Target, a DUF523 domain-containing protein from a Tissierellia bacterium: MKLLISACLLGTPCRYNAEALKKINLYDFELYPLCPEILGGFPTPRPPSERQDKKVVNIRGEDVSEGFYLGAHAALDFMRKENIQMALLKENSPSCGVRSIYDGSFTGRKIKGRGIFTELLLENGYRVYSENQIEILKEELDEKKKKENQSGP

Starting design, a 68-residue minibinder: QMSLDEFYRFMRRLNPYFVRSLARRLLAAAGSGDEEERERTLREAARSFRQHQEMVLDVFLRRMRRNQ

Predicted structure:
């Protein structure tokens, strides 16, 4: 099963502070690690950014929305061309947050919400999970394996 | 086994969006009167370019390993 995954979840230092996260073992998936922000032209490290409604603003007060949307669309185009139907994305990211994001005040406060890329994927019918939902993702793989092995002698 | 044409097509799928974003930042730096801001922007653009190419290559190499 093909899975697009936020590159930082596999230990790639692609977060705004260039920090690499602890690797997650997803051996049974065909992994496509991408970072929408790197695809949008942002370097690592970069000023922290938080979503403000439909805009994304960095901590220096600059509107960085265009790069976020371009990166999200690049990743979506890639998923369409490669027939990838699922994504595992980094929670709290302004691109990739699945159930929560920072609230745009740069105070560490989180709210219920979605990153730019997550929202785009859900609007287009894709399945999206965070690193906090790994068991649900593994259950979907097990159901697919069961269907693929199903044969009726 | 991935052919040269498949690799070229793969690389092209990700690059147009990145090139647009990078070009906008380089043009903004060229128009800046602040030399420190221009130099910082150019260094960030070079780092962004390298990191983008490394990420795309990593995806390609992972695909190659799966096809073995």
């Amino acid at each position: 099963m093909k899975l697009l995954i936020s590159a930082c979840l596999l230990g790639t230092p692609c977060r705004y502070n260039a920090e690499a996260l602890k690797k997650i073992n997803l051996y049974d998936f065909e992994l496509y690690p991408l970072c929408p922000e790197i695809l949008g032209g942002f370097p690592t490290p970069r000023p922290p950014s938080e979503r403000q409604d439909k805009k994304v603003v960095n901590i220096r007060g600059e509107d960085v929305s265009e790069g976020f949307y371009l990166g999200a669309h690049a990743a979506l185009d890639f998923m369409r061309k490669e027939n990838i139907q699922m994504a595992l994305l980094k929670e709290n990211s302004p691109s990739c947050g699945v159930r929560s994001i920072y609230d745009g005040s740069f105070t560490g406060r989180k709210i219920k919400g979605r990153g730019i890329f997550t929202e785009l994927l859900l609007e287009n019918g894709y399945r999206v999970y965070s690193e906090n939902q790994i068991e649900i993702l593994k259950e979907e793989l097990d159901e697919k394996k069961k269907k693929e092995n199903q044969s009726g002698p | 086994q991935m052919s040269l044409d498949e690799f070229y097509r793969f690389m092209r799928r990700l690059n147009p969006y990145f090139v647009r974003s990078l070009a906008r930042r380089l043009l903004a730096a060229a128009g800046s009167g602040d030399e420190e801001e221009r130099e910082r922007t150019l260094r960030e653009a070079a780092r962004s370019f390298r990191q983008h190419q490394e990420m795309v290559l990593d995806v390609f190499l992972r695909r190659m390993r799966r096809n073995q």

The site runs from the target's Tyr32–Leu34 strand across Ile38 and Leu39 to the Gly41–Thr44 loop, alongside a helix bearing Glu66, Leu70, Asp77, Phe78 and Glu82. The binder's first helix lies against that helix, while its second follows the loop and strand. All structures and binding effects here are computed, not measured. Each mutant is compared with its parent, the best design so far.

## Mutant 1

Ser21Trp, in the first helix, weakens the modelled interaction. The serine sits against target Gly40 and hydrogen-bonds to its backbone, whereas the mutant has no reliable placement. An indole probably cannot fit so near the target's main chain. The parent stays.

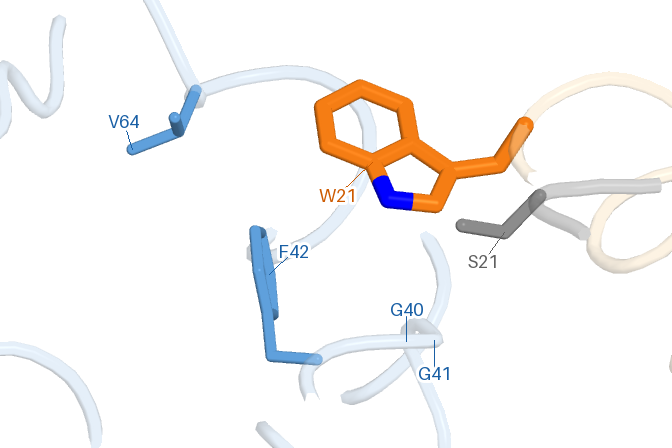
Ser21Trp near target Gly40, Gly41 and Phe42, with the old side chain gray, the new one orange and target residues blue. Only one of the repeated predictions is pictured each time, with dashes for its possible hydrogen bonds; the description keeps to bonds found in a majority of the models.

## Mutant 2

Arg20Ala/Ser48Glu/Gln51Tyr ranks worse and is dropped. In the parent, Arg20 touches target Leu70, while Ser48 and Gln51 hydrogen-bond to the backbone of target Gly41 and Thr44. The mutant's binding mode is uncertain, though larger side chains may crowd that loop.

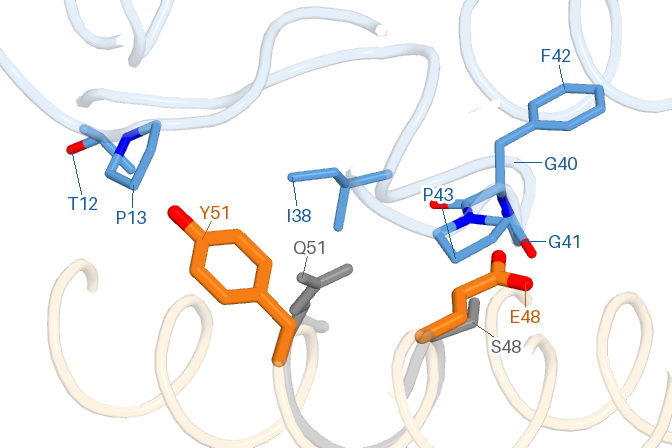
Gln51Tyr and Ser48Glu, laid onto the parent's pose, near target Ile38 and Gly40–Pro43.

## Mutant 3

With Arg40Glu/Arg47Tyr/Ser48His/His52Leu, computed binding goes down sharply, so the parent is kept. These second-helix substitutions remove a like-charge pairing with target Arg60, but also replace Arg47 and Ser48, which bond to the target loop's backbone, and His52, which touches target Ile38 and Leu39. No dependable pose emerges to separate their effects.

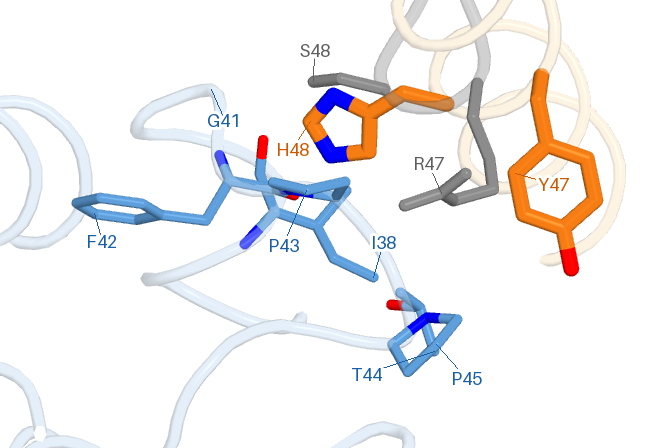
Ser48His and Arg47Tyr beside target Gly41–Pro45.

## Mutant 4

Glu6Ser improves the modelled interface and becomes the parent. Neither side chain at this first-helix position makes a lasting contact with the target, so contacts do not explain the gain.

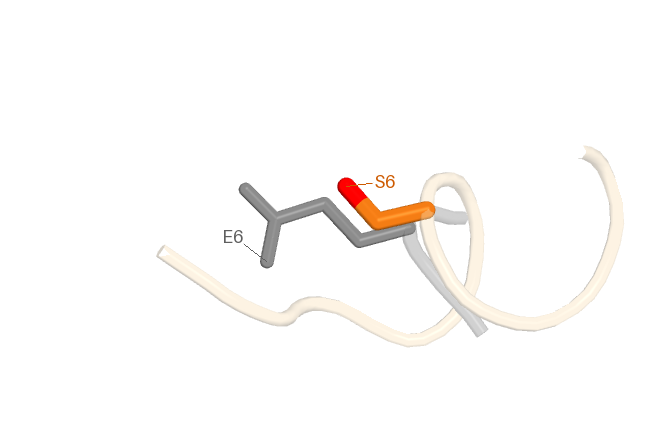
Glu6Ser, with no target residue close enough to be drawn.

## Mutant 5

Tyr17Leu is expected to reduce affinity and is not kept. The tyrosine lies across target Leu70, His73 and Ala74 and hydrogen-bonds to Asp77. The mutant cannot be placed with confidence, perhaps because this parent relies on the ring's reach and hydroxyl.

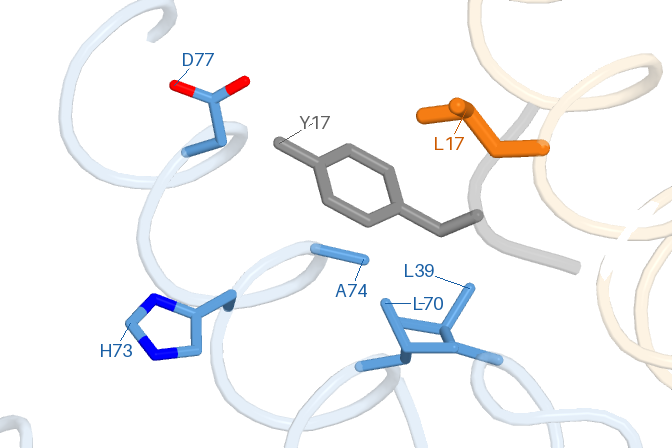
Tyr17Leu, laid onto the parent's pose, near target Leu70, His73, Ala74 and Asp77.

## Mutant 6

Computed binding goes down for Ser21Glu/Arg47Met/Val59Ile, leaving the parent in place. Ser21 and Arg47 give way to side chains unable to donate their hydrogen bonds to the target backbone, and Val59, against target Tyr32–Leu34, grows larger. Any of these could account for the unsettled pose.

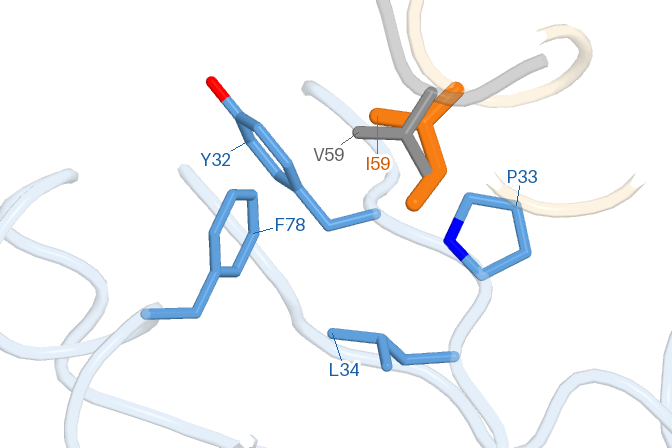
Val59Ile beside target Tyr32, Pro33, Leu34 and Phe78.

## Mutant 7

Phe10His/Glu44Trp/Glu54Val/Val59Met ranks far worse and is discarded. The parent's Phe10 rests on target Phe78, Glu44 on Pro43 and Val59 on the strand, while Glu54 has no regular partner. The mutant's position is unresolved; added polarity beside Phe78 and added bulk elsewhere are both plausible costs.

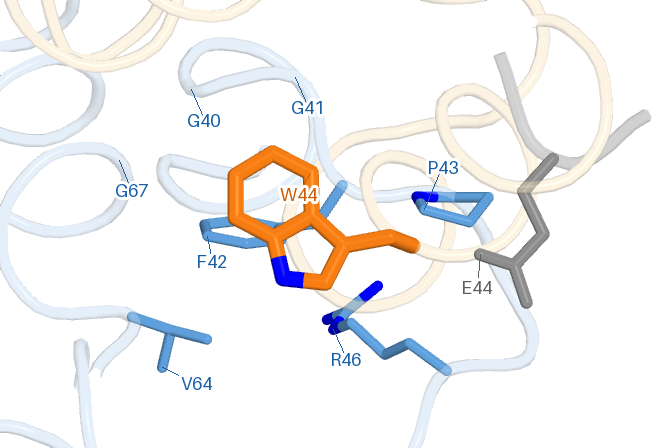
Glu44Trp, laid onto the parent's pose, near target Gly41, Phe42, Pro43 and Arg46.

## Mutant 8

The modelled interaction gets stronger with Arg13Leu/Phe18His/Glu54Gln, the new parent. Arg13 touched target Lys81, itself positive; leucine reaches Asp77 and Phe78 as well. His18 keeps the phenylalanine's contact with target Gly41 and adds hydrogen bonds to the backbone of Ile38, Leu39 and Gly41, suggesting that a polar ring suits these exposed peptide groups. Position 54 stays out of contact, and binder Arg9 gains a salt bridge to target Glu82. Individual contributions are unresolved.

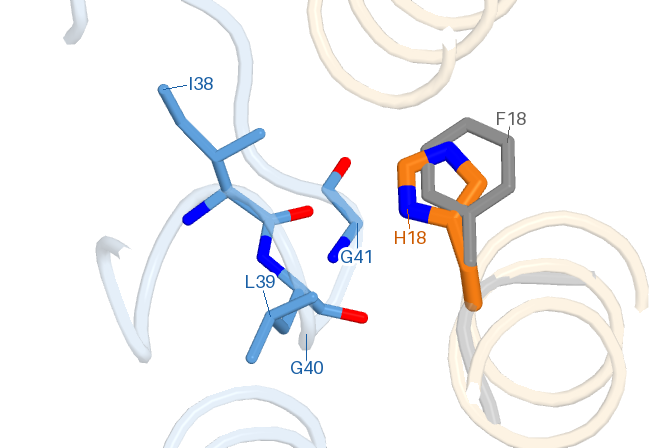
Phe18His beside target Ile38, Leu39, Gly40 and Gly41.

## Mutant 9

Phe10Tyr/Leu22Ile/Gln51Thr is expected to enhance affinity and is carried forward. Tyr10 keeps target Phe78, trades Glu82 for Tyr32 and Pro33, and hydrogen-bonds to the Pro33 backbone, a plausible use of its new hydroxyl. Ile22 touches target Gly41 as leucine did. The shorter Thr51 packs against target Ile38 and Thr44 without the glutamine's hydrogen bonds. The whole binder shifts, so the gain may be shared.

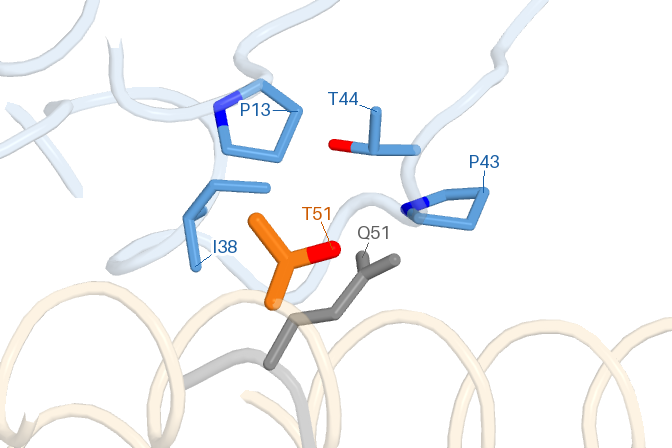
Gln51Thr among target Pro13, Ile38, Pro43 and Thr44.

## Mutant 10

Val59Ala raises computed binding and becomes the parent. Alanine keeps the valine's contact with target Pro33, and binder Gln54 now reaches target Pro13. A smaller side chain may let the second helix settle closer, consistent with the poorer mutants carrying isoleucine or methionine here.

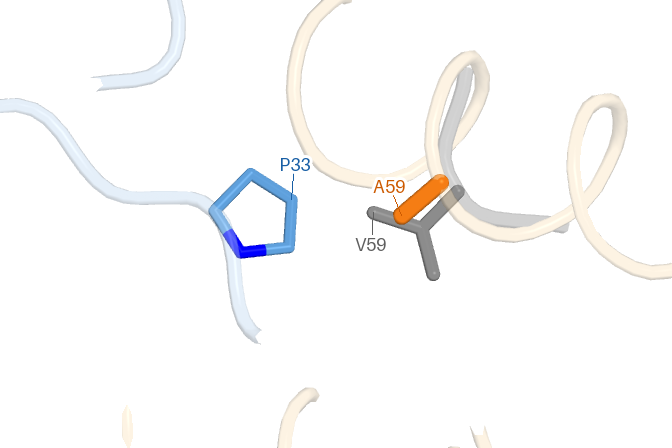
Val59Ala against target Pro33.

## Mutant 11

The modelled interface deteriorates greatly with Arg9Leu/Arg24Ala/Glu44Lys, which is rejected. The parent's Arg9 and Arg24 form salt bridges with target Glu82 and Glu66, and its Glu44 touches Pro43. No convincing pose remains, possibly because the first helix loses both charged anchors at once.

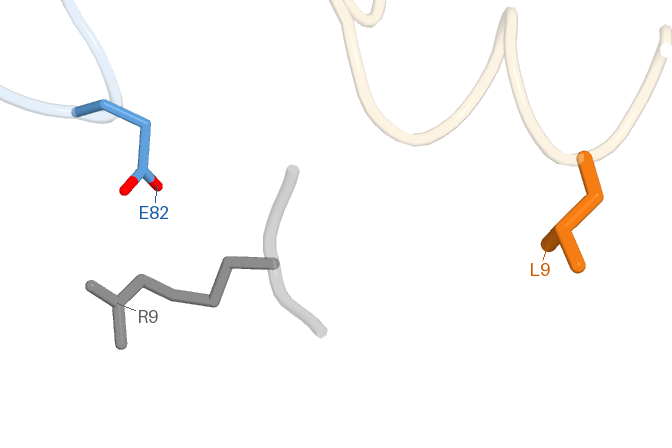
Arg9Leu, laid onto the parent's pose, near target Glu82.

## Mutant 12

Pro16Ala/Arg47Gly/Gln53Met ranks better and takes over as parent. Positions 16 and 53 have no stable target contact before or after. Gly47 gives up the arginine's bonds to the backbone of target Thr44 and Pro45 and only grazes Pro43. In the first helix, Arg20 gains a salt bridge to target Asp77, while Tyr17 loses its hydrogen bonds and Arg24 its bridge to Glu66. The contacts give no clear reason for the gain, although replacing proline may steady that helix.

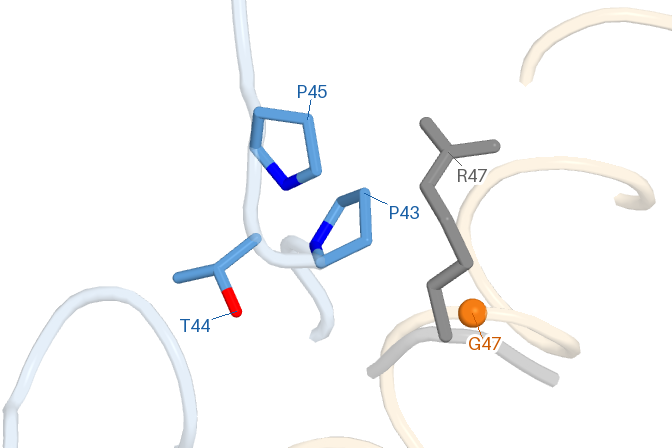
Arg47Gly beside target Pro43, Thr44 and Pro45.

## Mutant 13

Met55Ile leaves computed binding about the same, and the parent stands. This second-helix residue keeps target Ala7 and exchanges Leu34 for Ile38, while binder His52 loses Ile38 and Arg40 loses a bridge to target Glu62. The hydrophobic patch apparently accepts either aliphatic side chain.

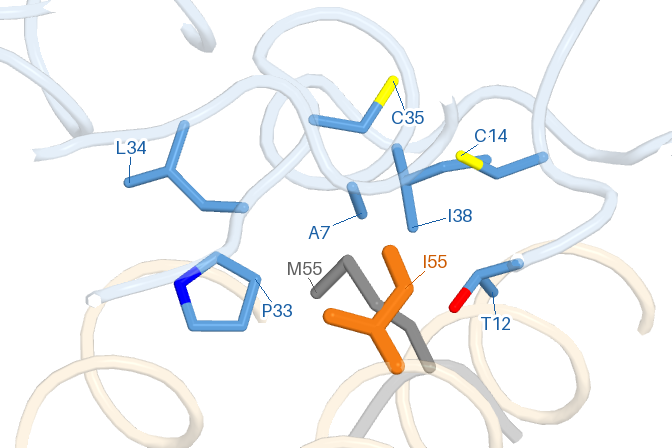
Met55Ile among target Ala7, Pro33, Leu34 and Ile38.

## Mutant 14

With Arg9Lys/Ser48Gly/Thr51Ile, the modelled interaction gets much weaker, and the mutant is dropped. Lys9 only brushes target Glu82, where arginine made a salt bridge. Gly48 loses the serine's bonds to the backbone of target Ile38 and Phe42. Ile51 touches target Cys14 and Thr44 but cannot hydrogen-bond to Thr44 as Thr51 does in this parent. Together, these polar losses probably explain the fall.

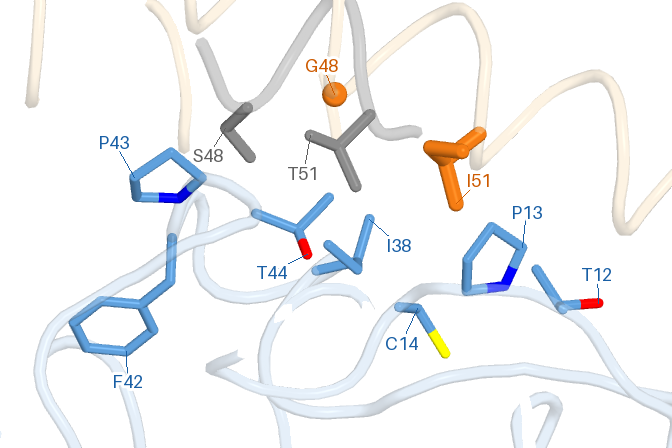
Thr51Ile and Ser48Gly near target Cys14, Ile38, Phe42 and Thr44.

## Mutant 15

Met2Lys/Ser21Ile/Ile22Gln lowers computed binding, so the parent remains. Near the N-terminus, Lys2 abandons the methionine's packing on target Glu30 and Tyr32. Ile21 keeps target Gly40 and adds Leu70, but lacks the serine's bond to the Leu39 backbone. Gln22 gains a bond to the target's Gly41 backbone, while binder Arg25 loses its bond to Gly40. Bulk at position 21 is again a possible cause.

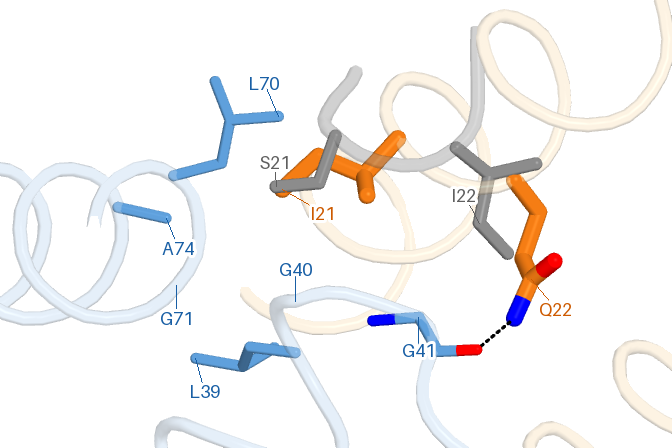
Ser21Ile and Ile22Gln near target Leu39, Gly40, Gly41 and Leu70.

## Mutant 16

Tyr17Leu/Arg20Glu/Ala28Ser ranks level with the parent and is not adopted. Leu17 covers target Ala74, Asp77 and Phe78 just as tyrosine does. Tyr17 no longer hydrogen-bonds in this parent, which may be why leucine is tolerated now. Glu20 forfeits the salt bridge to target Asp77, while Ser28 turns a glancing contact with Glu66 into a hydrogen bond, perhaps offsetting that loss.

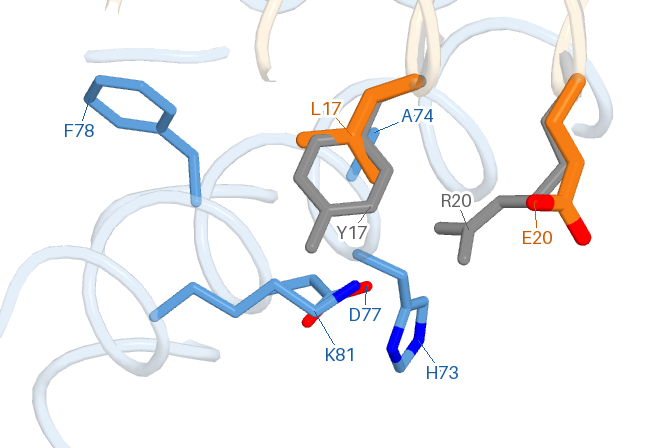
Tyr17Leu and Arg20Glu near target Ala74, Asp77, Phe78 and Lys81.

## Mutant 17

Gln1Leu/Arg9Asn/Met55Phe is expected to reduce affinity and is set aside. Leu1 loses the glutamine's bond to the backbone of target Tyr27, and Asn9 offers target Glu82 a hydrogen bond in place of a salt bridge. Phe55 adds target Pro33 and Ile38 to its contacts, but binder His18 and Ser48 lose their bonds to the Ile38 backbone. The wider packing apparently does not repay the polar losses.

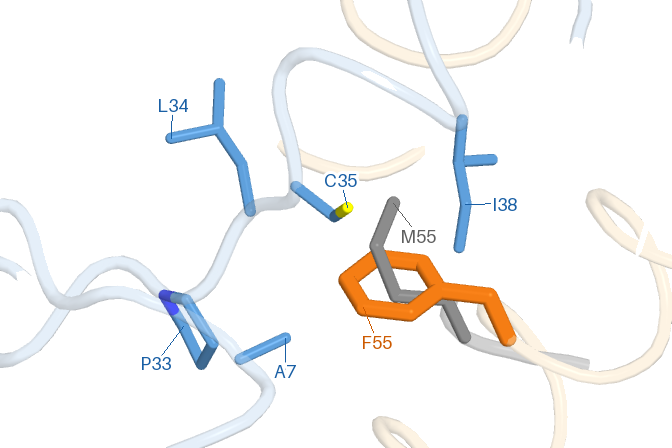
Met55Phe among target Ala7, Pro33, Leu34 and Ile38.

## Mutant 18

The modelled interface improves with Ala28Ser/Thr41Val/His52Leu/Met55Ile, which is kept. Ser28 again hydrogen-bonds to target Glu66, this time with binder Arg20 retained. Position 41 stays clear of the target. Leu52 replaces histidine against target Ile38, a closer hydrophobic match, and Ile55 touches Ala7 and Pro33 instead of Ala7 and Leu34. Met55Ile alone was neutral, so the gain probably comes from the other substitutions or their combination.

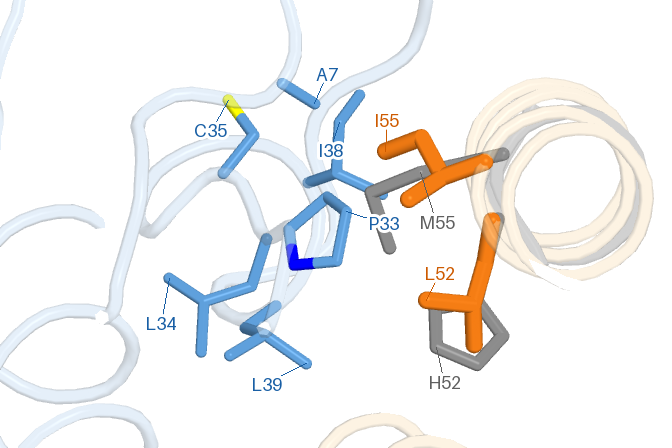
Met55Ile and His52Leu near target Ala7, Pro33, Leu34 and Ile38.

## The final design

Mutant 18 is the best overall, ranking far above the starting design with a confidently predicted interface.

Final sequence: QMSLDSFYRYMRLLNAYHVRSIARRLLSAAGSGDEEERERVLREAAGSFRTLMQIVLDAFLRRMRRNQ

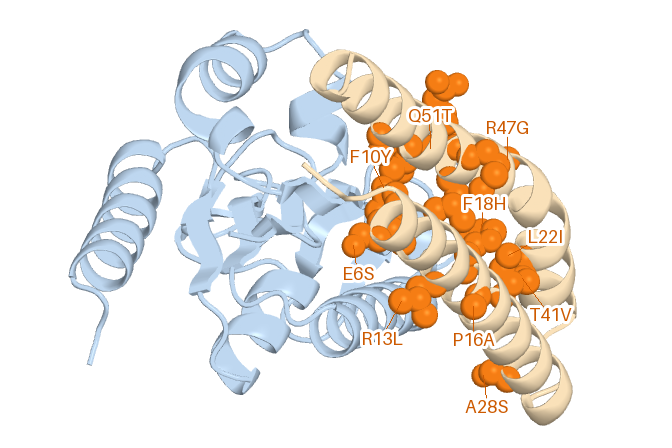
The whole final complex, with the target pale blue, the binder pale orange and side chains that differ from the start as orange spheres.

The predictions favor a hydrophobic core, with binder Tyr10, Leu13, Leu14 and Tyr17 around target Phe78, and Tyr10 also bonding to the Pro33 backbone. On the second helix, they favor aliphatic side chains at 52 and 55, facing target Ile38 and Ala7, and a small alanine at 59 against Pro33.

Along the target's Ile38–Thr44 stretch, the better models use compact polar residues: His18, Ser21, Ser48 and Thr51. The target's acidic residues are met by hydrogen-bond donors, with binder Arg9 at Glu82, Arg20 at Asp77, Arg40 at Glu62 and Ser28 at Glu66.

The predictions argue against enlarging binder positions 21, 48 or 59, stripping the hydroxyl from 48 or 51, and replacing Arg9. Only Ser21Trp and Val59Ala test these positions in isolation, so the other preferences are inferred from combined substitutions.